# Designing a minibinder for a PAS domain protein

The target is a PAS domain-containing protein from Eubacteriales, and the sequence shown may be just one domain of it.

Target sequence: MNDRLFCQIIDFFPYPIAIFTPQYNITLVNRAFETEIRRYALDPGNEAIRILLYKITDMQLATGVTRVFAGDTFFLEDLKNPFAMFSGITKQSATQPDRFHKAVIFPLSADNKRITHGVIVFMP

The binder is a helical miniprotein of 67 residues.

Starting design: ESFFSLLFRFLLSNDDDDDDDELEEGFKSLGFSSETIREAFSRRKIVLSTGSPEAAESLISFLLRAQ

Computed backbone of the complex, before any changes:
């Protein structure tokens, strides 16, 4: 019940949000994220979204999504095409202007013992 | 601690007094006034008790304006 309420709450954020596991499966996104992904996806389906590490060209972004599970927080700026790392994104997205150039990546711990998820929030 | 990290912890927390003390200290360290912090907790209580989408939108807007 609290998890459903949390999902509803983050839909009011104007910033795209994705929550991912150590296996880089996206387990939760908000409406702003879905809106941004639809700008890039040519054939949206019902598929799960993943972070594809091999598609990450920005070294700070790659460091952020990997080292977040060690407990670090990353403030990233000057990002270029940061949505390219998500599965289902096509090459056509590379020609559209980026709307989000900053990100923060931080860990979530459900029990104050172990980091179970990473969170990425995209900002203009 | 970043504003968004603290905000996520705040939204995911239970109404546990120990968690609330740590959250309050986090908001203070980010520069929030005691009055603003008290209002944030009051609004969260309404969201948790009612499940209202309007209350949830109000809480988020309040926190983003106060930041």
């Amino acid at each position: 019940m609290n998890d459903r309420l949390f999902c509803q709450i983050i839909d009011f954020f104007p910033y795209p949000i994705a929550i991912f596991t150590p296996q880089y499966n996206i387990t939760l996104v908000n409406r702003a994220f879905e809106t941004e992904i639809r700008r890039y996806a040519l054939d949206p389906g019902n598929e799960a979204i993943r972070i594809l590490l091999y598609k990450i060209t920005d070294m700070q972004l790659a460091t952020g999504v990997t080292r977040v599970f060690a407990g670090d927080t990353f403030f990233l700026e000057d990002l270029k095409n940061p949505f390219a790392m998500f599965s289902g994104i096509t090459k056509q997205s590379a020609t559209q202007p980026d709307r989000f150039h900053k990100a923060v990546i931080f860990p979530l711990s459900a029990d104050n013992k172990r980091i179970t998820h990473g969170v990425i929030v995209f900002m203009p | 601690e970043s504003f968004f990290s603290l905000l996520f912890r705040f939204l995911l927390s239970n109404d546990d007094d120990d968690d609330d003390d740590e959250l309050e200290e986090g908001f203070k360290s980010l520069g929030f006034s005691s009055e603003t912090i008290r209002e944030a907790f009051s609004r969260r209580k309404i969201v948790l008790s009612t499940g209202s989408p309007e209350a949830a939108e109000s809480l988020i807007s309040f926190l983003l304006r106060a930041q």

The target's site is largely hydrophobic. A helix supplies Leu5, Phe6, Gln8, Ile9 and Phe12, and the following loop adds Phe13, Pro14 and Tyr15. Beside them lie strand residues, including Ile17, Phe75, Val104, Phe106, Leu108, Val119, Val121 and Met123. The binder's helix 1 spans the strands and helix, while its helices 3 and 4 meet the target's helix and loop.

All structures and binding changes here come from computer prediction, not from measurement. Each variant is compared with the baseline, the best design up to that point.

## I37V + I46A + I60Q

Together these substitutions give a large predicted loss, and the variant cannot be placed reliably on the target. Binder Ile37 and Ile46, in helix 3, have no steady target contact, whereas Ile60, in helix 4, rests against the target's Ile9, Phe12 and Phe13. A polar glutamine may suit that patch poorly, but shortening the other two could also loosen the binder's fold.

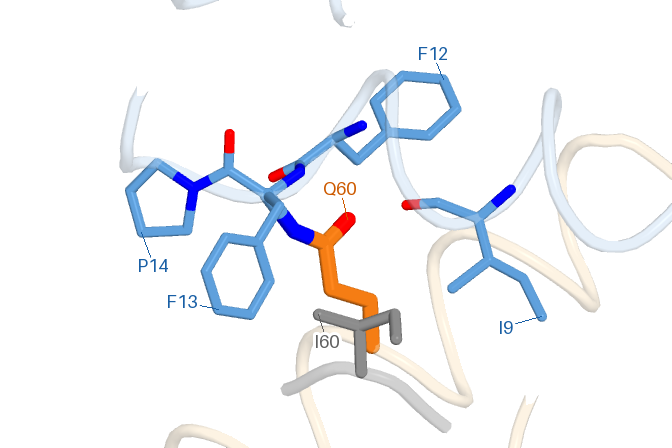
I60Q near Ile9, Phe12 and Phe13, with the old side chain gray, the new one orange and target residues blue. Dashes in these pictures mark polar contacts in a single prediction; the text counts only contacts that most of the models share.

## F8Q

F8Q is predicted to impair binding severely. In the baseline, binder Phe8 reaches from helix 1 to the target's Phe6, Ile17, Phe106 and Val119. With glutamine, no dependable binding geometry emerges. An amide probably cannot replace the ring's broad nonpolar surface, and would find few hydrogen-bond partners here.

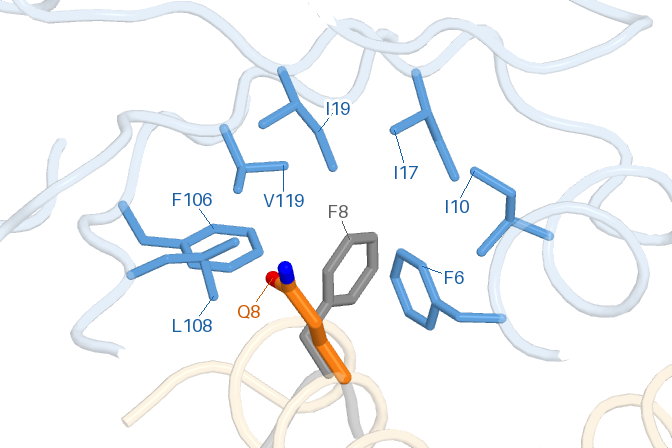
F8Q, laid onto the earlier design's pose, among target Phe6, Ile17, Phe106 and Val119.

## L12N

The result is a predicted loss. Binder Leu12, a turn further along helix 1, touches the target's Phe6 and Leu108, and with asparagine the binder's position becomes uncertain. Asparagine is similar in shape but polar, which suggests that leucine's hydrophobicity matters.

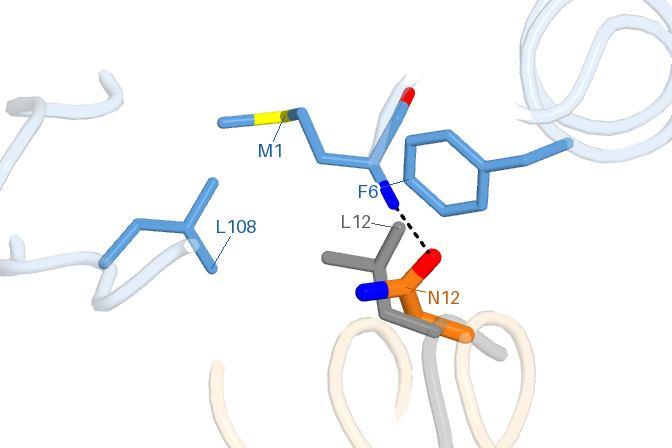
L12N beside target Phe6 and Leu108.

## L7E

A large predicted loss follows L7E. Binder Leu7, in helix 1, leans on the target's Phe13, while the glutamate variant has no trustworthy placement. A carboxylate is costly to remove from water, and the phenyl ring likely offers little compensation.

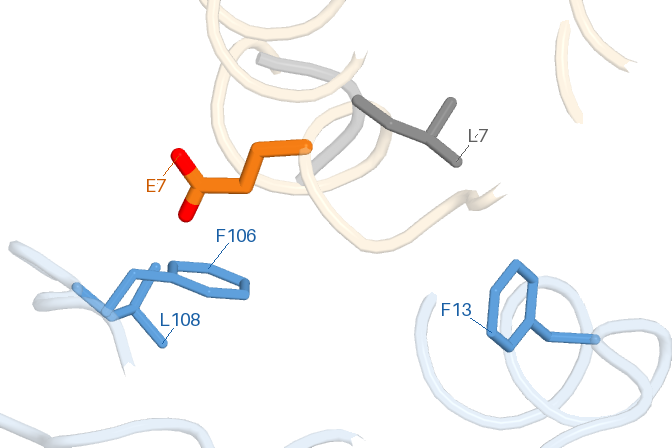
L7E with target Phe13, Phe106 and Leu108.

## S2N

S2N is predicted to improve binding and becomes the baseline. Binder residue 2, in the loop before helix 1, touches the target's Phe75 as either serine or asparagine. Elsewhere, binder Leu64 gains contact with target Phe13. Asparagine often caps the start of a helix and might do so here, but the contacts give no clear explanation.

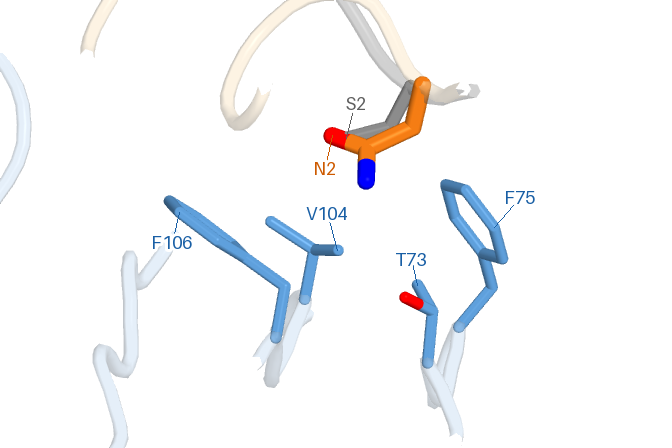
S2N near target Thr73 and Phe75.

## N2Y

Tyrosine at the same position brings a large predicted loss. Binder Asn2 lies against target Phe75, and although two rings might be expected to stack, the variant has no convincing bound arrangement. Since serine and asparagine are both accommodated, this spot may need a small polar residue. Asn2 stays.

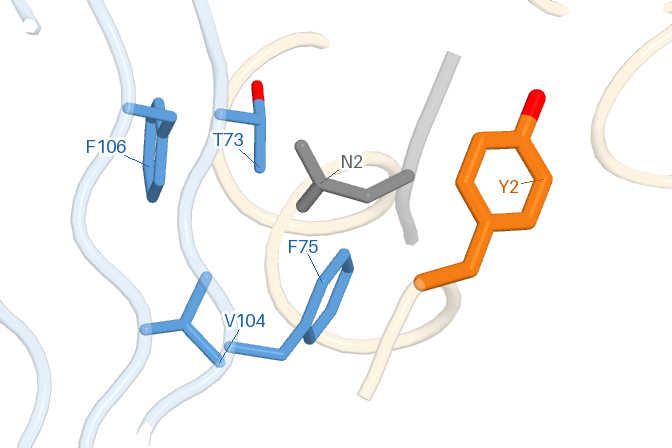
N2Y near target Phe75, Val104 and Phe106.

## L11I

This swap between isomers is predicted to impair binding. In the baseline, Leu11 of binder helix 1 meets the target's Met1, Phe6 and Ile9; isoleucine keeps only Phe6 and Ile9. Isoleucine branches closer to the backbone, so it may fit less well despite being similarly hydrophobic.

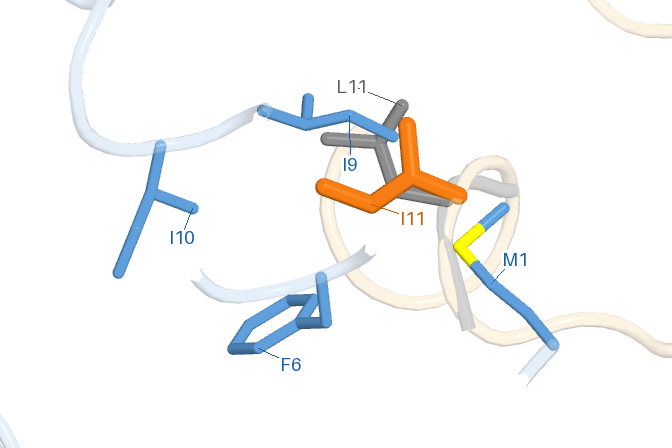
L11I with target Met1, Phe6 and Ile9.

## L11A

Alanine here also gives a predicted loss. It still touches target Phe6 and Ile9, but both it and binder Leu48 lose target Met1. New contacts, from binder Phe8 to target Ile10 and binder Ala56 to target Gln8, evidently do not compensate. A methyl group probably leaves part of leucine's space empty.

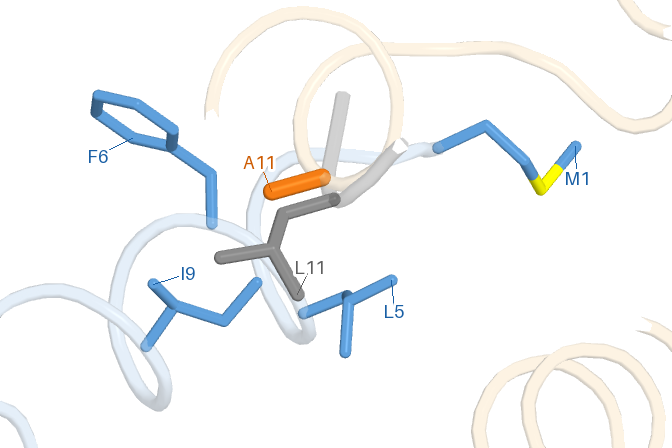
L11A with target Met1, Leu5, Phe6 and Ile9.

## A56M

A56M is predicted to impair binding sharply. In the baseline, Ala56 of binder helix 4 touches target Phe12, and methionine reaches Ile9 as well. Helix 1 contacts change too: binder Phe8 trades target Ile17 for Ile10 and Phe13, binder Leu11 loses target Met1 and Phe6, and binder Asn2 gains target Thr73. The longer side chain may wedge the binder out of its better fit.

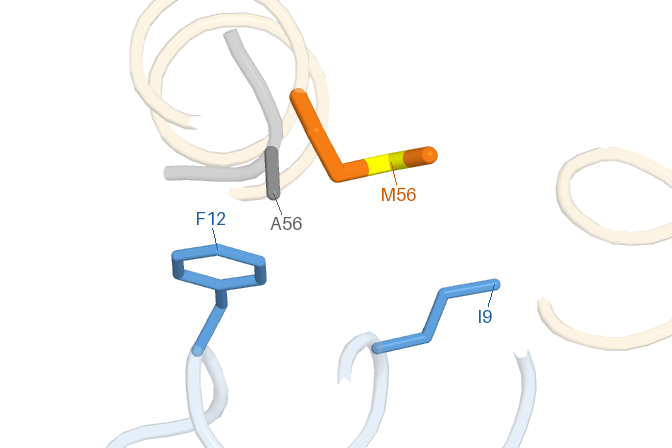
A56M beside target Ile9 and Phe12.

## F4M

Replacing this ring with methionine yields a predicted loss. Binder Phe4, in helix 1, contacts the target's Phe13, Val104, Phe106, Val121 and Met123. Methionine retains all but Met123. A flat, rigid ring probably fills this broad pocket better than a narrow, flexible chain.

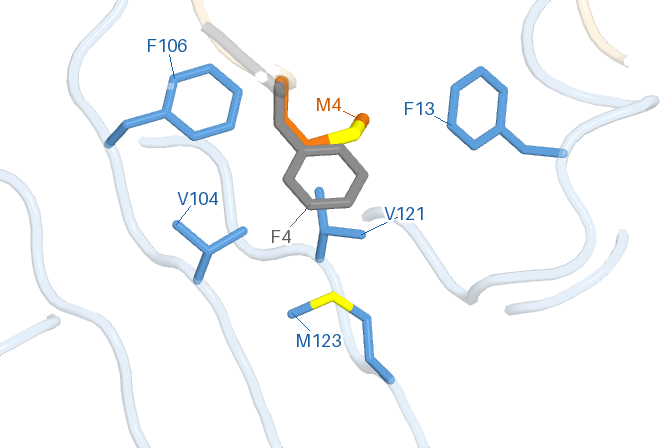
F4M among target Phe13, Val104, Phe106, Val121 and Met123.

## A56S

A56S produces a large predicted gain and joins S2N in the baseline. Where binder Ala56 touches only target Phe12, serine also meets Ile9 and hydrogen-bonds to Gln8. That target glutamine gains a hydrogen bond to the backbone of binder Gly51 and a contact with binder Pro53, although binder Leu11 loses target Met1. Serine seems small enough to fit where methionine does not, and its hydroxyl may organize these interactions around Gln8.

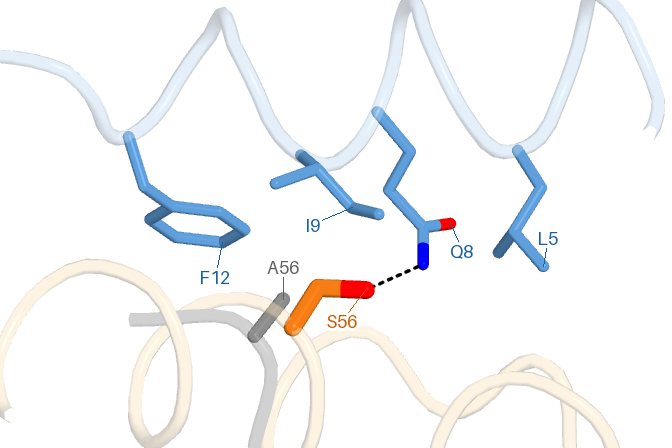
A56S with target Gln8, Ile9 and Phe12.

## L11F + S49E + I60V

This combination leads to a large predicted loss. Binder Phe11 adds target Phe13 to leucine's contacts with Phe6 and Ile9. Binder Val60 keeps isoleucine's partners, and position 49 in helix 3 makes no steady target contact either way. Binder Pro53 loses target Phe12. Crowding at position 11 is plausible, but the contacts do not identify a cause.

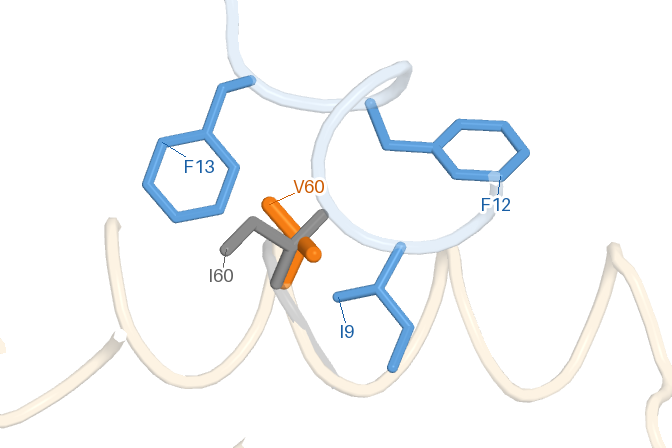
I60V with target Ile9, Phe12 and Phe13.

## L7D + V47K + E57D

These substitutions are predicted to impair binding greatly, leaving the binder's placement unresolved. In the baseline, binder Leu7 covers target Phe13, Val47 in helix 3 meets target Leu5 and Ile9, and Glu57 in helix 4 touches target Phe12. Putting charges at positions 7 and 47 is a likely problem, consistent with L7E, though the shorter acid at 57 may contribute.

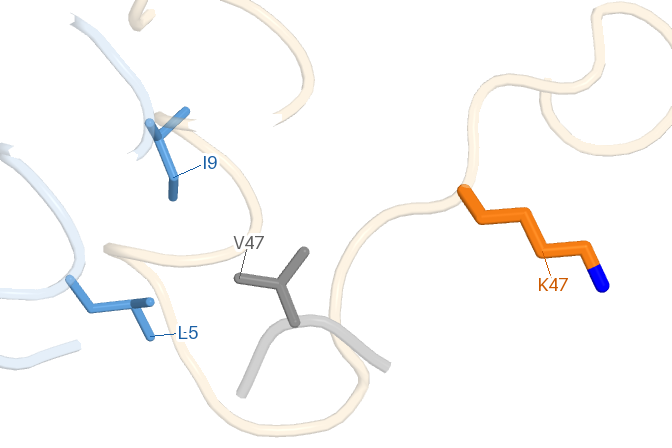
V47K, laid onto the earlier design's pose, beside target Leu5 and Ile9.

## L11E + L48N + E57L

The predicted loss is large, with no reliable model of the complex. Binder Leu11 had target Phe6 and Ile9 as partners, Leu48 in helix 3 only grazed target Leu5, and Glu57 lay against target Phe12. Burying a charge at position 11 looks the most costly change, but its effect cannot be separated from the others.

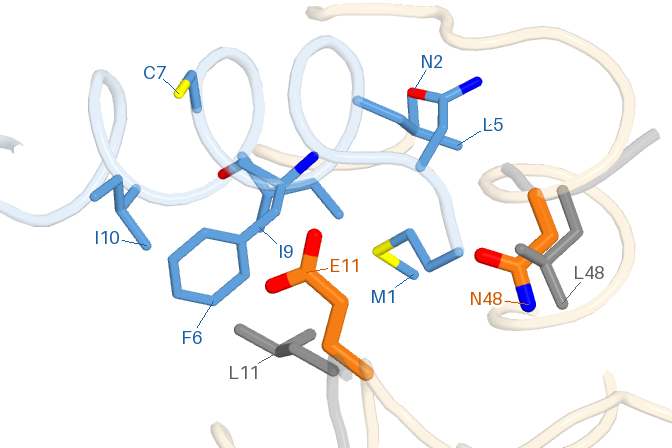
L11E and L48N, laid onto the earlier design's pose, near target Leu5, Phe6 and Ile9.

## F4Y + E57A + I60Y

Here the outcome is a large predicted loss, and the binder finds no well-defined position. Tyrosine at binder position 4 adds a hydroxyl to a ring surrounded by target Phe13, Val104, Phe106 and Met123. Alanine trims the binder side chain facing target Phe12, and tyrosine adds bulk at position 60. Any of these could disturb the fit.

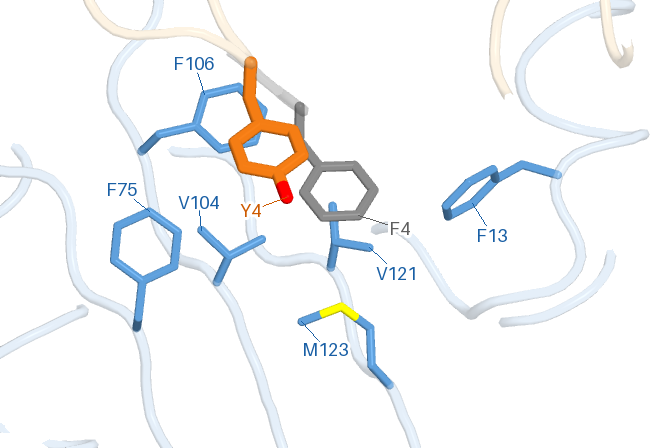
F4Y among target Phe13, Val104, Phe106 and Met123.

## I60Y

On its own, I60Y is predicted to impair binding severely, again without a credible bound model. Binder Ile60 nestles among target Ile9, Phe12 and Phe13, where tyrosine is probably too bulky. This substitution could suffice to explain the preceding result, which therefore says little about F4Y or E57A.

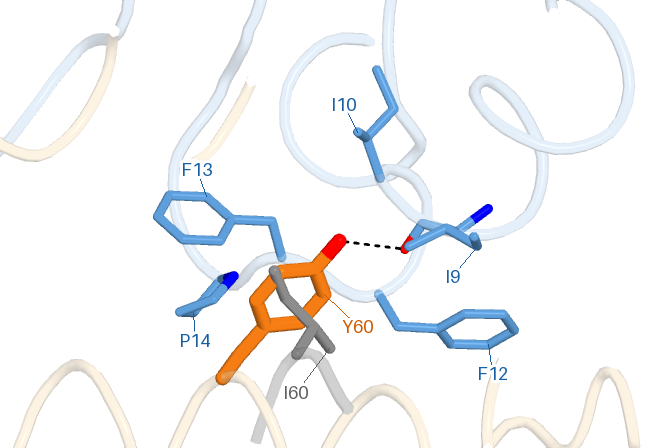
I60Y with target Ile9, Phe12, Phe13 and Pro14.

## S13A + I60V + L64F

The combination gives a predicted gain, and all three substitutions enter the baseline. In binder helix 4, Phe64 extends leucine's contacts with target Phe13 and Pro14 to Tyr15, while Val60 retains target Ile9, Phe12 and Phe13. Binder loop position 13 has no steady target contact before or after. Binder Leu11 gains target Phe13, and binder Pro53 loses target Phe12.

The larger ring may cover the target's loop better, but no substitution can be credited alone. Valine at 60 is evidently tolerated in this setting, despite appearing earlier in a large predicted loss.

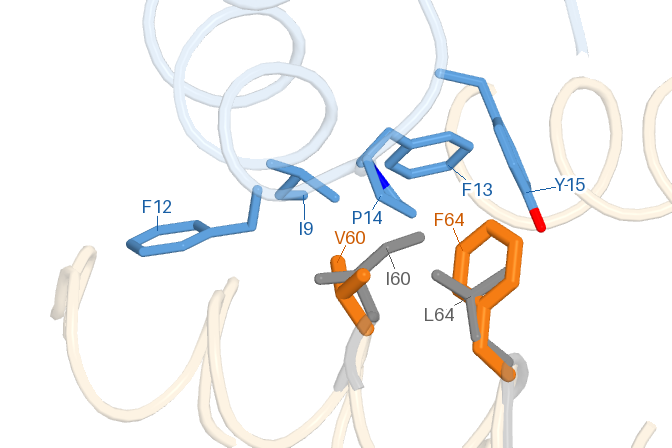
I60V and L64F with target Ile9, Phe12, Phe13, Pro14 and Tyr15.

## L11V + P53E + F64L

This variant is predicted to impair binding. Binder Val11 keeps target Phe6 and Ile9 but exchanges Phe13 for Met1, and binder Leu64 no longer reaches target Tyr15. Glu53, in binder helix 4, adds target Phe12 to proline's contact with Gln8. Reduced coverage of the target's loop may be responsible, though the substitutions' separate effects are unknown.

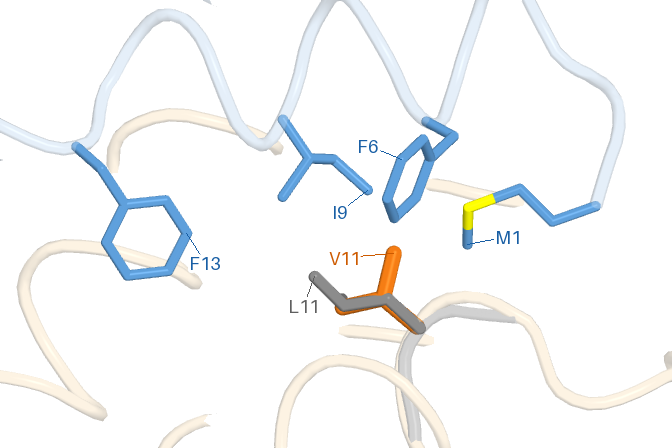
L11V with target Met1, Phe6, Ile9 and Phe13.

## The best design

The best design carries S2N + S13A + A56S + I60V + L64F. It shows a large predicted gain over the start, and its interface is modelled with confidence.

Final design: ENFFSLLFRFLLANDDDDDDDELEEGFKSLGFSSETIREAFSRRKIVLSTGSPEASESLVSFLFRAQ

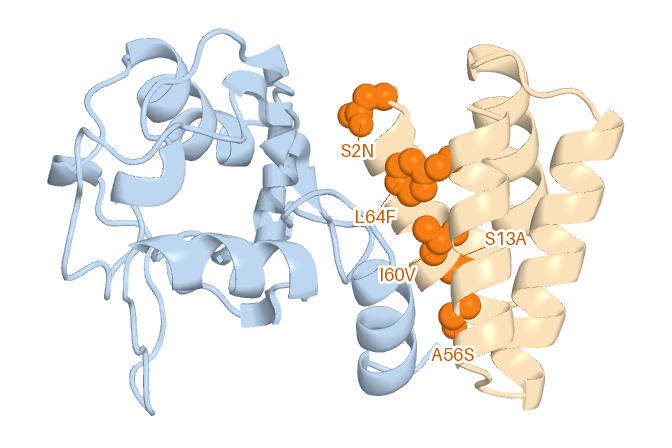
The whole final complex, with the target pale blue, the binder pale orange and side chains that differ from the start as orange spheres.

## What this target wants from a binder

The predictions favor a hydrophobic face on binder helix 1. Phe4 fills the pocket around target Val104, Phe106, Val121 and Met123, and Phe8 meets target Phe6, Ile17, Phe106 and Val119. Leucines at binder positions 7, 11 and 12 cover target Phe6, Ile9, Phe13 and Leu108, with leucine preferred to isoleucine or alanine at 11. At binder position 2, beside target Phe75, asparagine does best.

Along the target's helix, the predictions favor serine at binder position 56. In the final model, it and the backbones of binder Gly51 and Ser52 hydrogen-bond to target Gln8. Binder position 60 suits a compact aliphatic residue, isoleucine or valine, against target Ile9, Phe12 and Phe13. Binder Val47 against target Leu5 and Ile9, and binder Phe64 against target Phe13, Pro14 and Tyr15, also look useful, though the evidence comes only from combined substitutions.

The predictions argue against polar or charged side chains on helix 1's hydrophobic face, and against bulky ones at binder positions 2, 56 and 60.